The target was the 60S ribosome subunit biogenesis protein NIP7 homolog from Strongyloidoidea, possibly a single domain of it: MRPLTEQEGILVFSRLKKYIGESLANLLEREDGKYVFRYHNNRVFYATDVLMKAAMNIERKQVLSFGTCVGKFTGSGKFYLKITALNIIAPLAKHKVWLKDKSDIQFTMGNNVLKSHITRMTDGIEVNDGVVVFSRDNIPLGFGICQKSTTAARDAPPTSLIVLRYADIGEYIRCENEIIQ

The starting design was a 94-residue minibinder: MSEEERRGFRISPERLYRRLAAAIDHAIQGVVEPGGPEIEEEFRRAFEELMERARREYPGPEYSLEEALEILLFVRALAYRKGRRMKEEAERRR

In silico complex, binder last:
């Protein structure tokens, strides 16, 4: 695993910042230690600096992947967050949407979030803000891009698209090979 | 996923277990920080118990997509609840 280049860092951090805003600085300096981002095979990993240093002293066959996979670069050089980033962004999410009971299953099938699915939204969401989607019981389900402000969503018809889905936990069931690798 | 792909989706309990384990490991990392071997073993046992409950609720040799997703949501909710209880218990001992 190697450090990110400056250009790679810009791409990765811009994607994360869409969901966690100013809390991006908190990813590097956490209460339980310092964390780093590392590149390996078109994927970006996030782990404690201590764990990364320990991994360098272990046999190579055991160092295939350490920490959390944040996302991947495509062949065109774009960076996409994967569902495995949910654990990183959900605790620091700037904007949140909570679903009604039984709407969580619809979201895990890969569907977008409609107005009728939502029980609560944080104040101050704007169009194109990143949001994390939660169950009614506050369990993170995935993330996406909001298509209406909080204010506009209040008056939107039940069939209005509110969140364009980007990733959801149903991917663990539907897309095993892209997640576990 | 097309409607035909959804209707034809089938997954064995063994394959589902493997996918759920990955989802739970990632959830545990977000809710309950990994401790020493004893904490990790406690979570492993809790996951096996949750899977046994899932097998009783959804009997059969295979699951549909909807059944697999219901089990995913069930297991993740219990894992988060279990993790919060373990964290609270550890804090009380201090």
């Amino acid at each position: 695993m190697r450090p990110l280049t400056e250009q790679e860092g810009i791409l990765v951090f811009s994607r994360l910042k869409k969901y966690i805003g100013e809390s991006l600085a908190n990813l590097l300096e956490r209460e339980d230690g310092k964390y780093v981002f590392r590149y390996h095979n078109n994927r970006v990993f996030y782990a404690t600096d201590v764990l990364m240093k320990a991994a360098m002293n272990i046999e190579r066959k055991q160092v295939l992947s350490f920490g959390t996979c944040v996302g991947k670069f495509t062949g065109s050089g774009k960076f996409y967050l994967k569902i495995t980033a949910l654990n990183i962004i959900a605790p620091l999410a700037k904007h949140k949407v909570w679903l009604k009971d039984k709407s969580d299953i619809q979201f895990t099938m890969g569907n977008n979030v409609l107005k009728s699915h939502i029980t609560r939204m944080t104040d101050g969401i704007e169009v194109n803000d990143g949001v994390v989607v939660f169950s009614r019981d506050n369990i993170p389900l995935g993330f996406g891009i909001c298509q209406k402000s909080t204010t506009a969503a209040r008056d939107a018809p039940p069939t209005s698209l509110i969140v364009l889905r980007y990733a959801d936990i149903g991917e663990y069931i539907r897309c095993e090979n892209e997640i576990i690798q | 996923m097309s409607e035909e792909e959804r209707r034809g989706f089938r997954i064995s309990p063994e394959r589902l277990y493997r996918r759920l384990a990955a989802a739970i490991d990632h959830a545990i990392q977000g809710v309950v920080e990994p401790g020493g071997p004893e904490i990790e073993e406690e979570f492993r046992r809790a996951f096996e118990e949750l899977m046994e409950r899932a097998r009783r609720e959804y009997p059969g040799p295979e699951y549909s997509l909807e059944e697999a997703l219901e089990i995913l949501l069930f297991v993740r909710a219990l894992a988060y609840r279990k993790g919060r209880r373990m964290k609270e218990e550890a804090e009380r001992r201090r």

The site included the target's helical residues Ile169, Tyr172, Ile173 and Glu176, a helical patch of Asp104, Ile105, Thr108 and Met109, and a loop bearing Ile139 and Pro140. The binder's second helix lay along Tyr172 and reached toward the target's Asn87, while its fourth helix crossed the patch and the loop. All structures and outcomes here were computed, with a prediction of the interface standing in for experiment. Each candidate was built on, and compared with, the best design so far, called the baseline.

With serine in place of the binder's Ala23 and threonine in place of Ala27, the ranking was essentially unchanged. Ser23 rested against the target's Tyr172 as alanine had, and Thr27 turned a faint contact with Asn87 into a hydrogen bond. Elsewhere, the binder's Arg76 lost its hydrogen bond to the backbone of target Pro140 and Ala22 left Tyr172, which may have cancelled any gain.

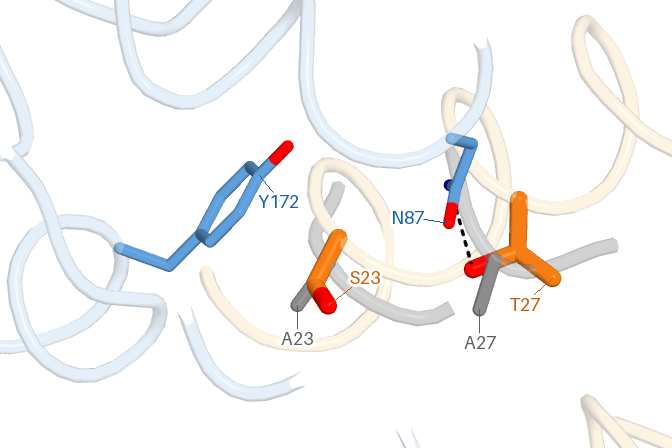
Serine and threonine in place of Ala23 and Ala27, near target Asn87 and Tyr172, with old side chains gray, new ones orange and target residues blue. Here and below, any dashes link polar atoms that lie close in one sampled model; the description keeps to bonds found in a majority of the models.

Arginine in place of the binder's Glu70 left predicted affinity about level. Glutamate had leaned on the target's Ile105, whereas arginine only grazed it. Neither that contact nor the sign of the charge seemed to matter much.

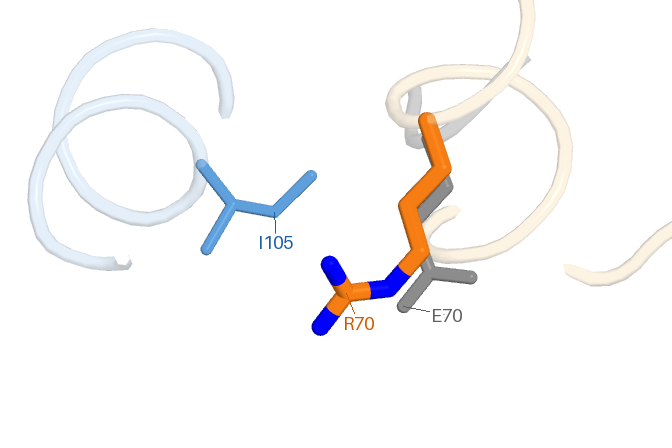
Arginine in place of Glu70, beside target Ile105.

Arginine in place of Gly8, in the binder's first helix, also made no appreciable difference. Neither residue touched the target consistently.

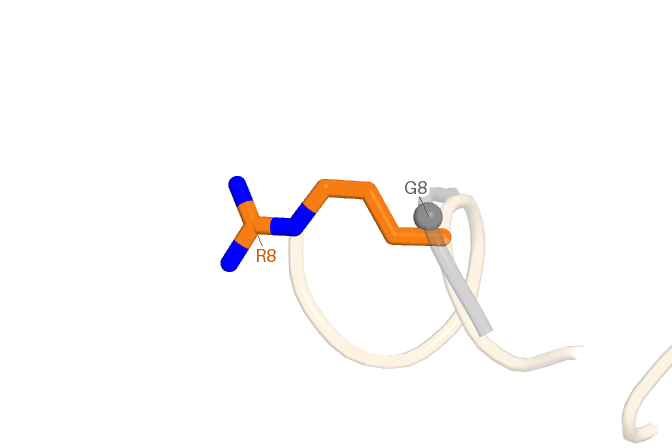
Arginine in place of Gly8, with no target residue near enough to draw.

A candidate with asparagine in place of the binder's Arg19 and arginine in place of Tyr80 ranked lower. Arg19 had lain across the target's Tyr172 and Ile173 and formed a salt bridge with Glu176. The shorter, neutral asparagine hydrogen-bonded to Glu176 and the Tyr172 backbone but could not pair charges. Arg80 kept the tyrosine's contact with target Ile139 but exchanged Pro140 for Asn138. Either substitution could have been responsible.

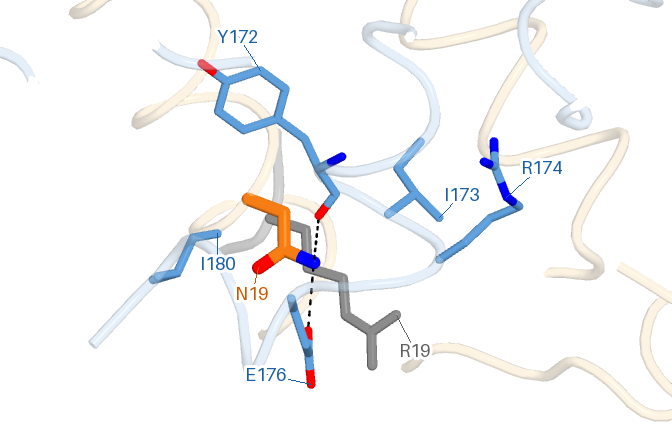
Asparagine in place of Arg19, among target Tyr172, Ile173, Glu176 and Ile180.

The modelled interface deteriorated with aspartate in place of the binder's Glu33 and leucine in place of Ala68. Glu33 had sat near the like-charged target Asp32, and aspartate merely brushed target Arg30. Leu68 made fuller contact with target Ile173 than alanine had. Both changes looked harmless, so the local contacts did not explain the result, although the binder's Arg19 did lose touch with Tyr172.

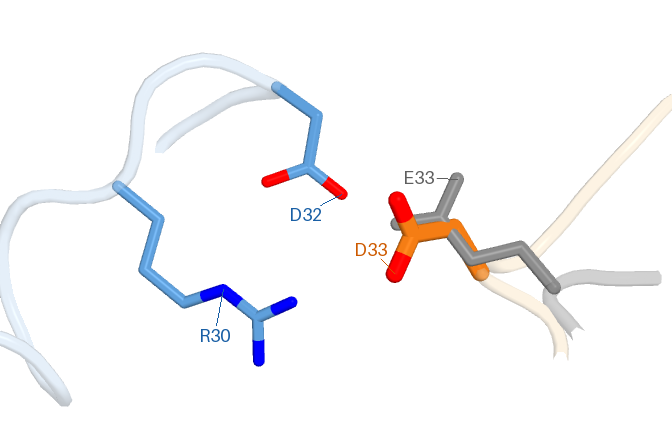
Aspartate in place of Glu33, near target Arg30 and Asp32.

Methionine in place of the binder's Leu20 ranked about the same. Both hydrophobic side chains only skimmed the target's Ile173.

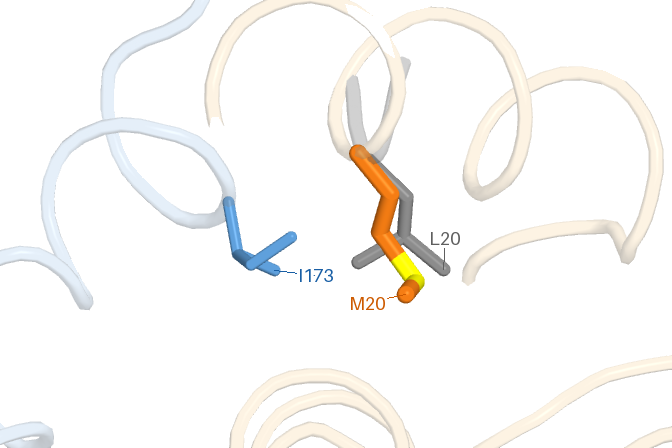
Methionine in place of Leu20, beside target Ile173.

With glycine in place of the binder's Leu69 and phenylalanine in place of Leu73, predicted affinity decreased. Leu69 had nestled among the target's Ile105, Thr108, Met109 and Ile173, a largely nonpolar surface that glycine, lacking a side chain, could hardly reach. Phe73 kept Asp104 but traded Ile105 and Thr108 for Ser135 and Leu141. The binder shifted, and its Arg19 and Ala22 came away from Tyr172. An emptied hydrophobic contact, a weakened helix or the bulky ring could each have contributed.

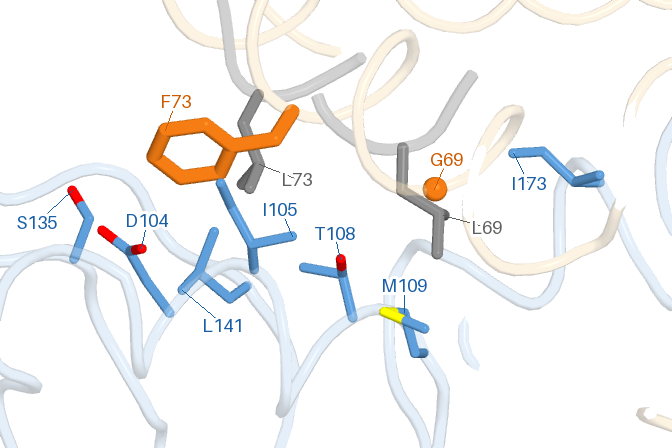
Glycine and phenylalanine in place of Leu69 and Leu73, with target Asp104, Ile105, Thr108, Met109, Leu141 and Ile173.

Asparagine in place of the binder's Leu16 left the modelled interaction much as it was. Both residues lay at the fringe of the target's Ile173, probably too lightly engaged for polarity to matter.

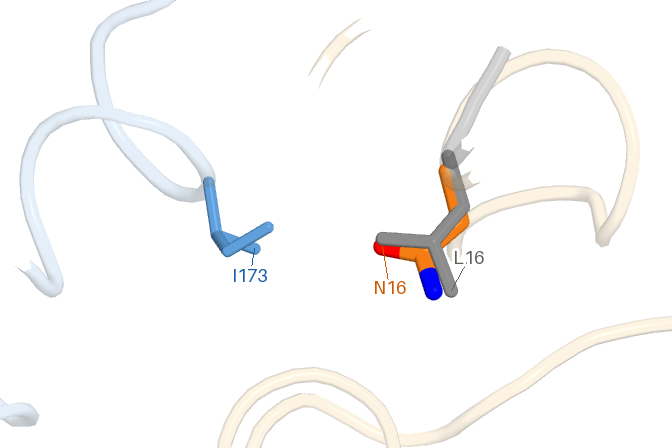
Asparagine in place of Leu16, near target Ile173.

With methionine in place of the binder's Ala23 and proline in place of Gly35, predicted affinity increased. Like alanine, methionine lay against the target's Tyr172, but its long, flexible side chain may have covered the ring better. Position 35 made no lasting target contact before or after, though proline could have stiffened its loop. The binder's Arg76 also gained contact with target Ile139. Neither substitution could be credited alone, and both entered the baseline.

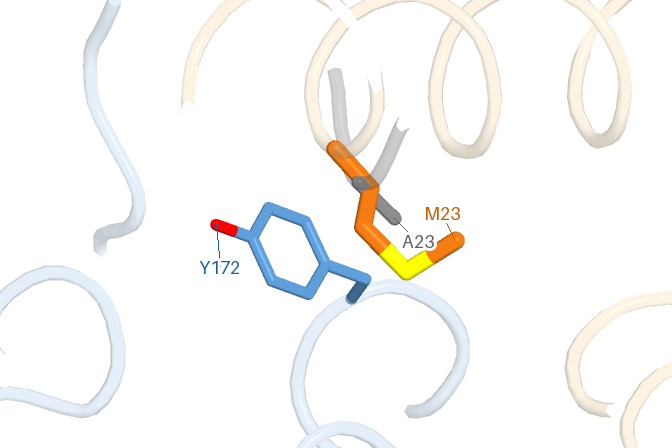
Methionine in place of Ala23, against target Tyr172.

Valine in place of the binder's Leu16, together with aspartate in place of Glu66, had little effect on the ranking. In the new baseline Leu16 rested on the target's Ile173, and valine did likewise. The shorter Asp66 largely withdrew from target Met109, while the binder's Arg6 reached that residue and Arg15 formed a salt bridge with Glu176, perhaps compensating.

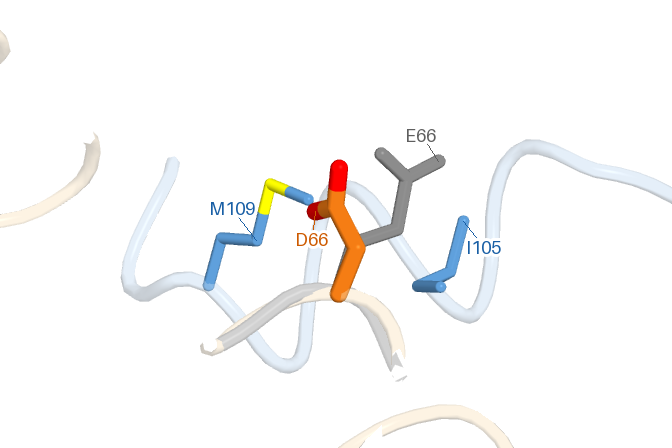
Aspartate in place of Glu66, near target Ile105 and Met109.

The modelled interaction got weaker with glutamine in place of the binder's Phe9 and tyrosine in place of Arg19. Glutamine gave up most of the phenyl ring's contact with the target's Ile173. Tyr19 still covered Tyr172 and Ile173 and hydrogen-bonded to Glu176, but lacked arginine's charge and its hydrogen bond to the Ile173 backbone. Both candidates without Arg19 had thus ranked lower, which suggested a preference for arginine, although each carried a second substitution.

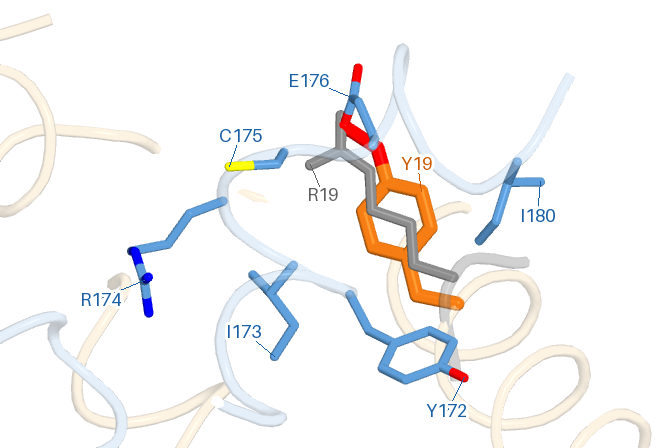
Tyrosine in place of Arg19, among target Tyr172, Ile173, Glu176 and Ile180.

A candidate with serine in place of the binder's Gly30 and methionine in place of Leu73 ranked level with the baseline. Glycine had just brushed the target's Gly67 and Thr68, whereas serine settled against Asn87. Met73 kept target Asp104 but exchanged Ile105 for Leu141. Neither substitution was retained from this candidate.

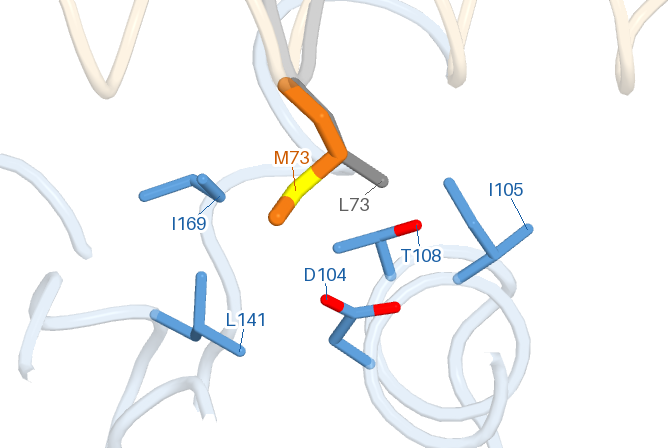
Methionine in place of Leu73, with target Asp104, Ile105, Thr108, Leu141 and Ile169.

Predicted affinity held steady with glutamate in place of the binder's Gln29 and asparagine in place of Glu66. Position 29 moved from glancing contacts with the target's Ser65 and Gly67 to equally faint ones with Thr68 and Asn87. Asn66, like aspartate before it, mostly let go of target Met109, again implying that this contact was dispensable.

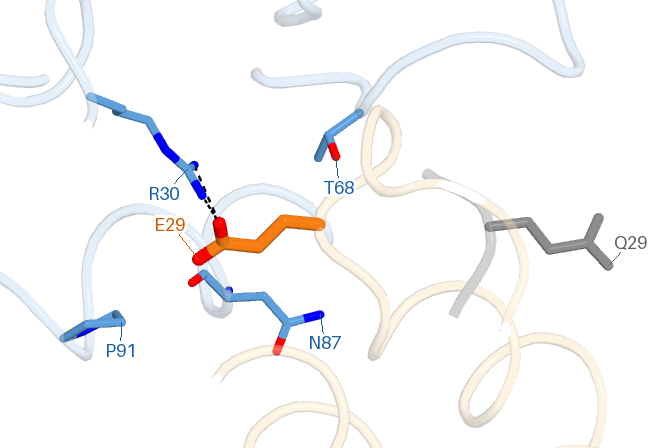
Glutamate in place of Gln29, near target Arg30, Thr68, Asn87 and Pro91, with the old binder overlaid on the new pose.

With serine in place of the binder's Gly30 as the only substitution, the modelled interface improved. Serine again met the target's Asn87, and the binder's Glu33 and Arg81 gained contacts with Ala47 and Ile139 respectively, although His26 lost its backbone hydrogen bond to Asn87. A small side chain plausibly filled space that glycine had left open, and may have steadied the helix. Ser30 joined the baseline, and its gain here suggested that Met73 had offset it earlier.

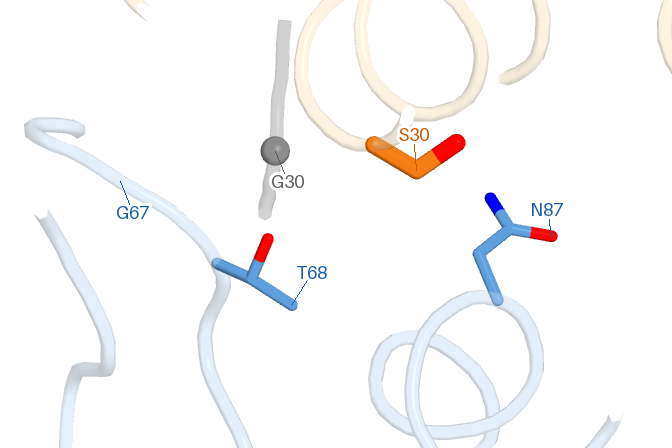
Serine in place of Gly30, near target Gly67, Thr68 and Asn87.

Leucine in place of the binder's Ile24, combined with proline in place of Val31, ranked worse. Neither residue at position 24 engaged the target. Valine had scarcely reached target Arg30, whereas Pro31 made a backbone hydrogen bond to it and pressed against Tyr35, Tyr46, Thr68 and Ile88. In exchange, the binder's Glu33 left Ala47, Arg81 left Ile139, and Arg76 lost a hydrogen bond to Asn87.

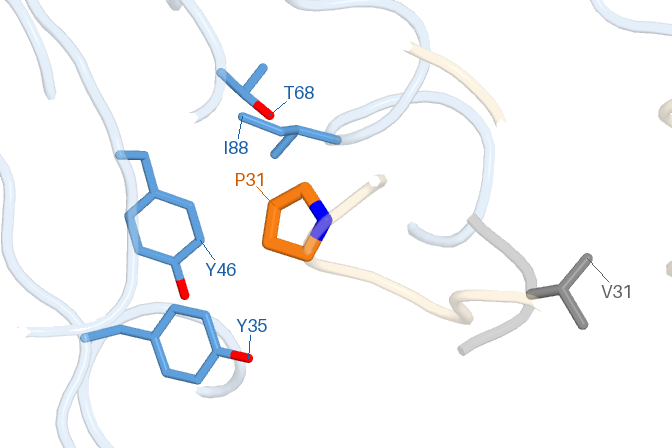
Proline in place of Val31, among target Tyr35, Tyr46, Thr68 and Ile88, with the old binder overlaid on the new pose.

Phenylalanine in place of the binder's Glu33 decreased predicted affinity. Glutamate had touched the target's Ala47 and Leu51. The ring kept only Leu51, and the binder's Arg81 lost Ile139. Since the candidate with the shorter aspartate had also ranked lower, glutamate's reach and flexibility may have suited this loop position.

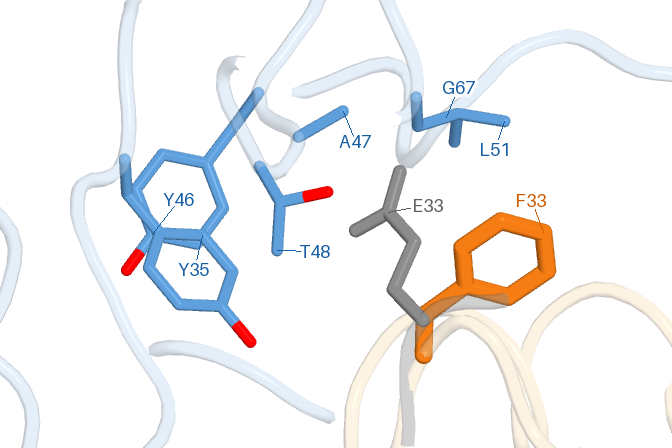
Phenylalanine in place of Glu33, near target Tyr35, Tyr46, Ala47 and Leu51.

Proline in place of the binder's Val31, this time alone, weakened the modelled interaction, so Leu24 was not needed to account for the earlier decline. Proline made the same new contacts, but the binder's Ser30 and Arg76 both lost the target's Asn87, and Glu33 lost Ala47. Proline cannot donate a backbone hydrogen bond, and it may have distorted the end of the helix at a cost that the added packing did not repay.

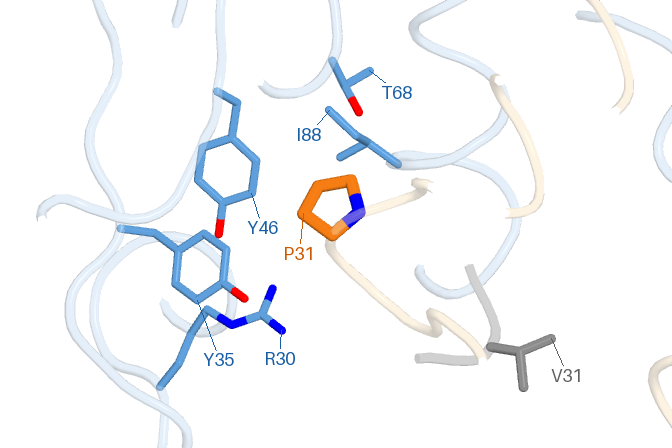
Proline in place of Val31, with target Arg30, Tyr35, Tyr46, Thr68 and Ile88, the old binder overlaid on the new pose.

The best design overall carried Met23, Ser30 and Pro35, had a confidently predicted interface, and ranked far better than the start: MSEEERRGFRISPERLYRRLAAMIDHAIQSVVEPPGPEIEEEFRRAFEELMERARREYPGPEYSLEEALEILLFVRALAYRKGRRMKEEAERRR

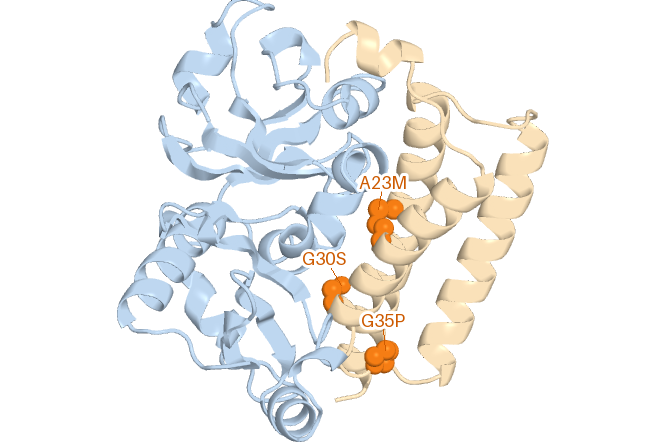
The final complex, with the target pale blue, the binder pale orange and side chains that differ from the start as orange spheres.

The predictions favored a binder that covered the target's Ile105, Thr108, Met109, Ile169 and Ile173 with leucines at positions 69, 72 and 73, with Phe9 also meeting Ile173. Target Tyr172 was served by the binder's Met23 and hydrogen-bonding His26, and Glu176 by the long, positive Arg19. The binder's Arg76, Tyr80 and Arg81 held the target loop from Asp137 to Pro140. Several of these roles rested on modelled contacts or paired substitutions alone. The clearest preferences were serine over glycine at binder position 30, beside target Asn87, and glutamate over phenylalanine at 33, beside Ala47 and Leu51, while positions 8, 16, 20, 66 and 70 tolerated the changes tried. The predictions argued against proline at 31 and, less certainly, against replacing Arg19 or disturbing Leu69 and Leu73.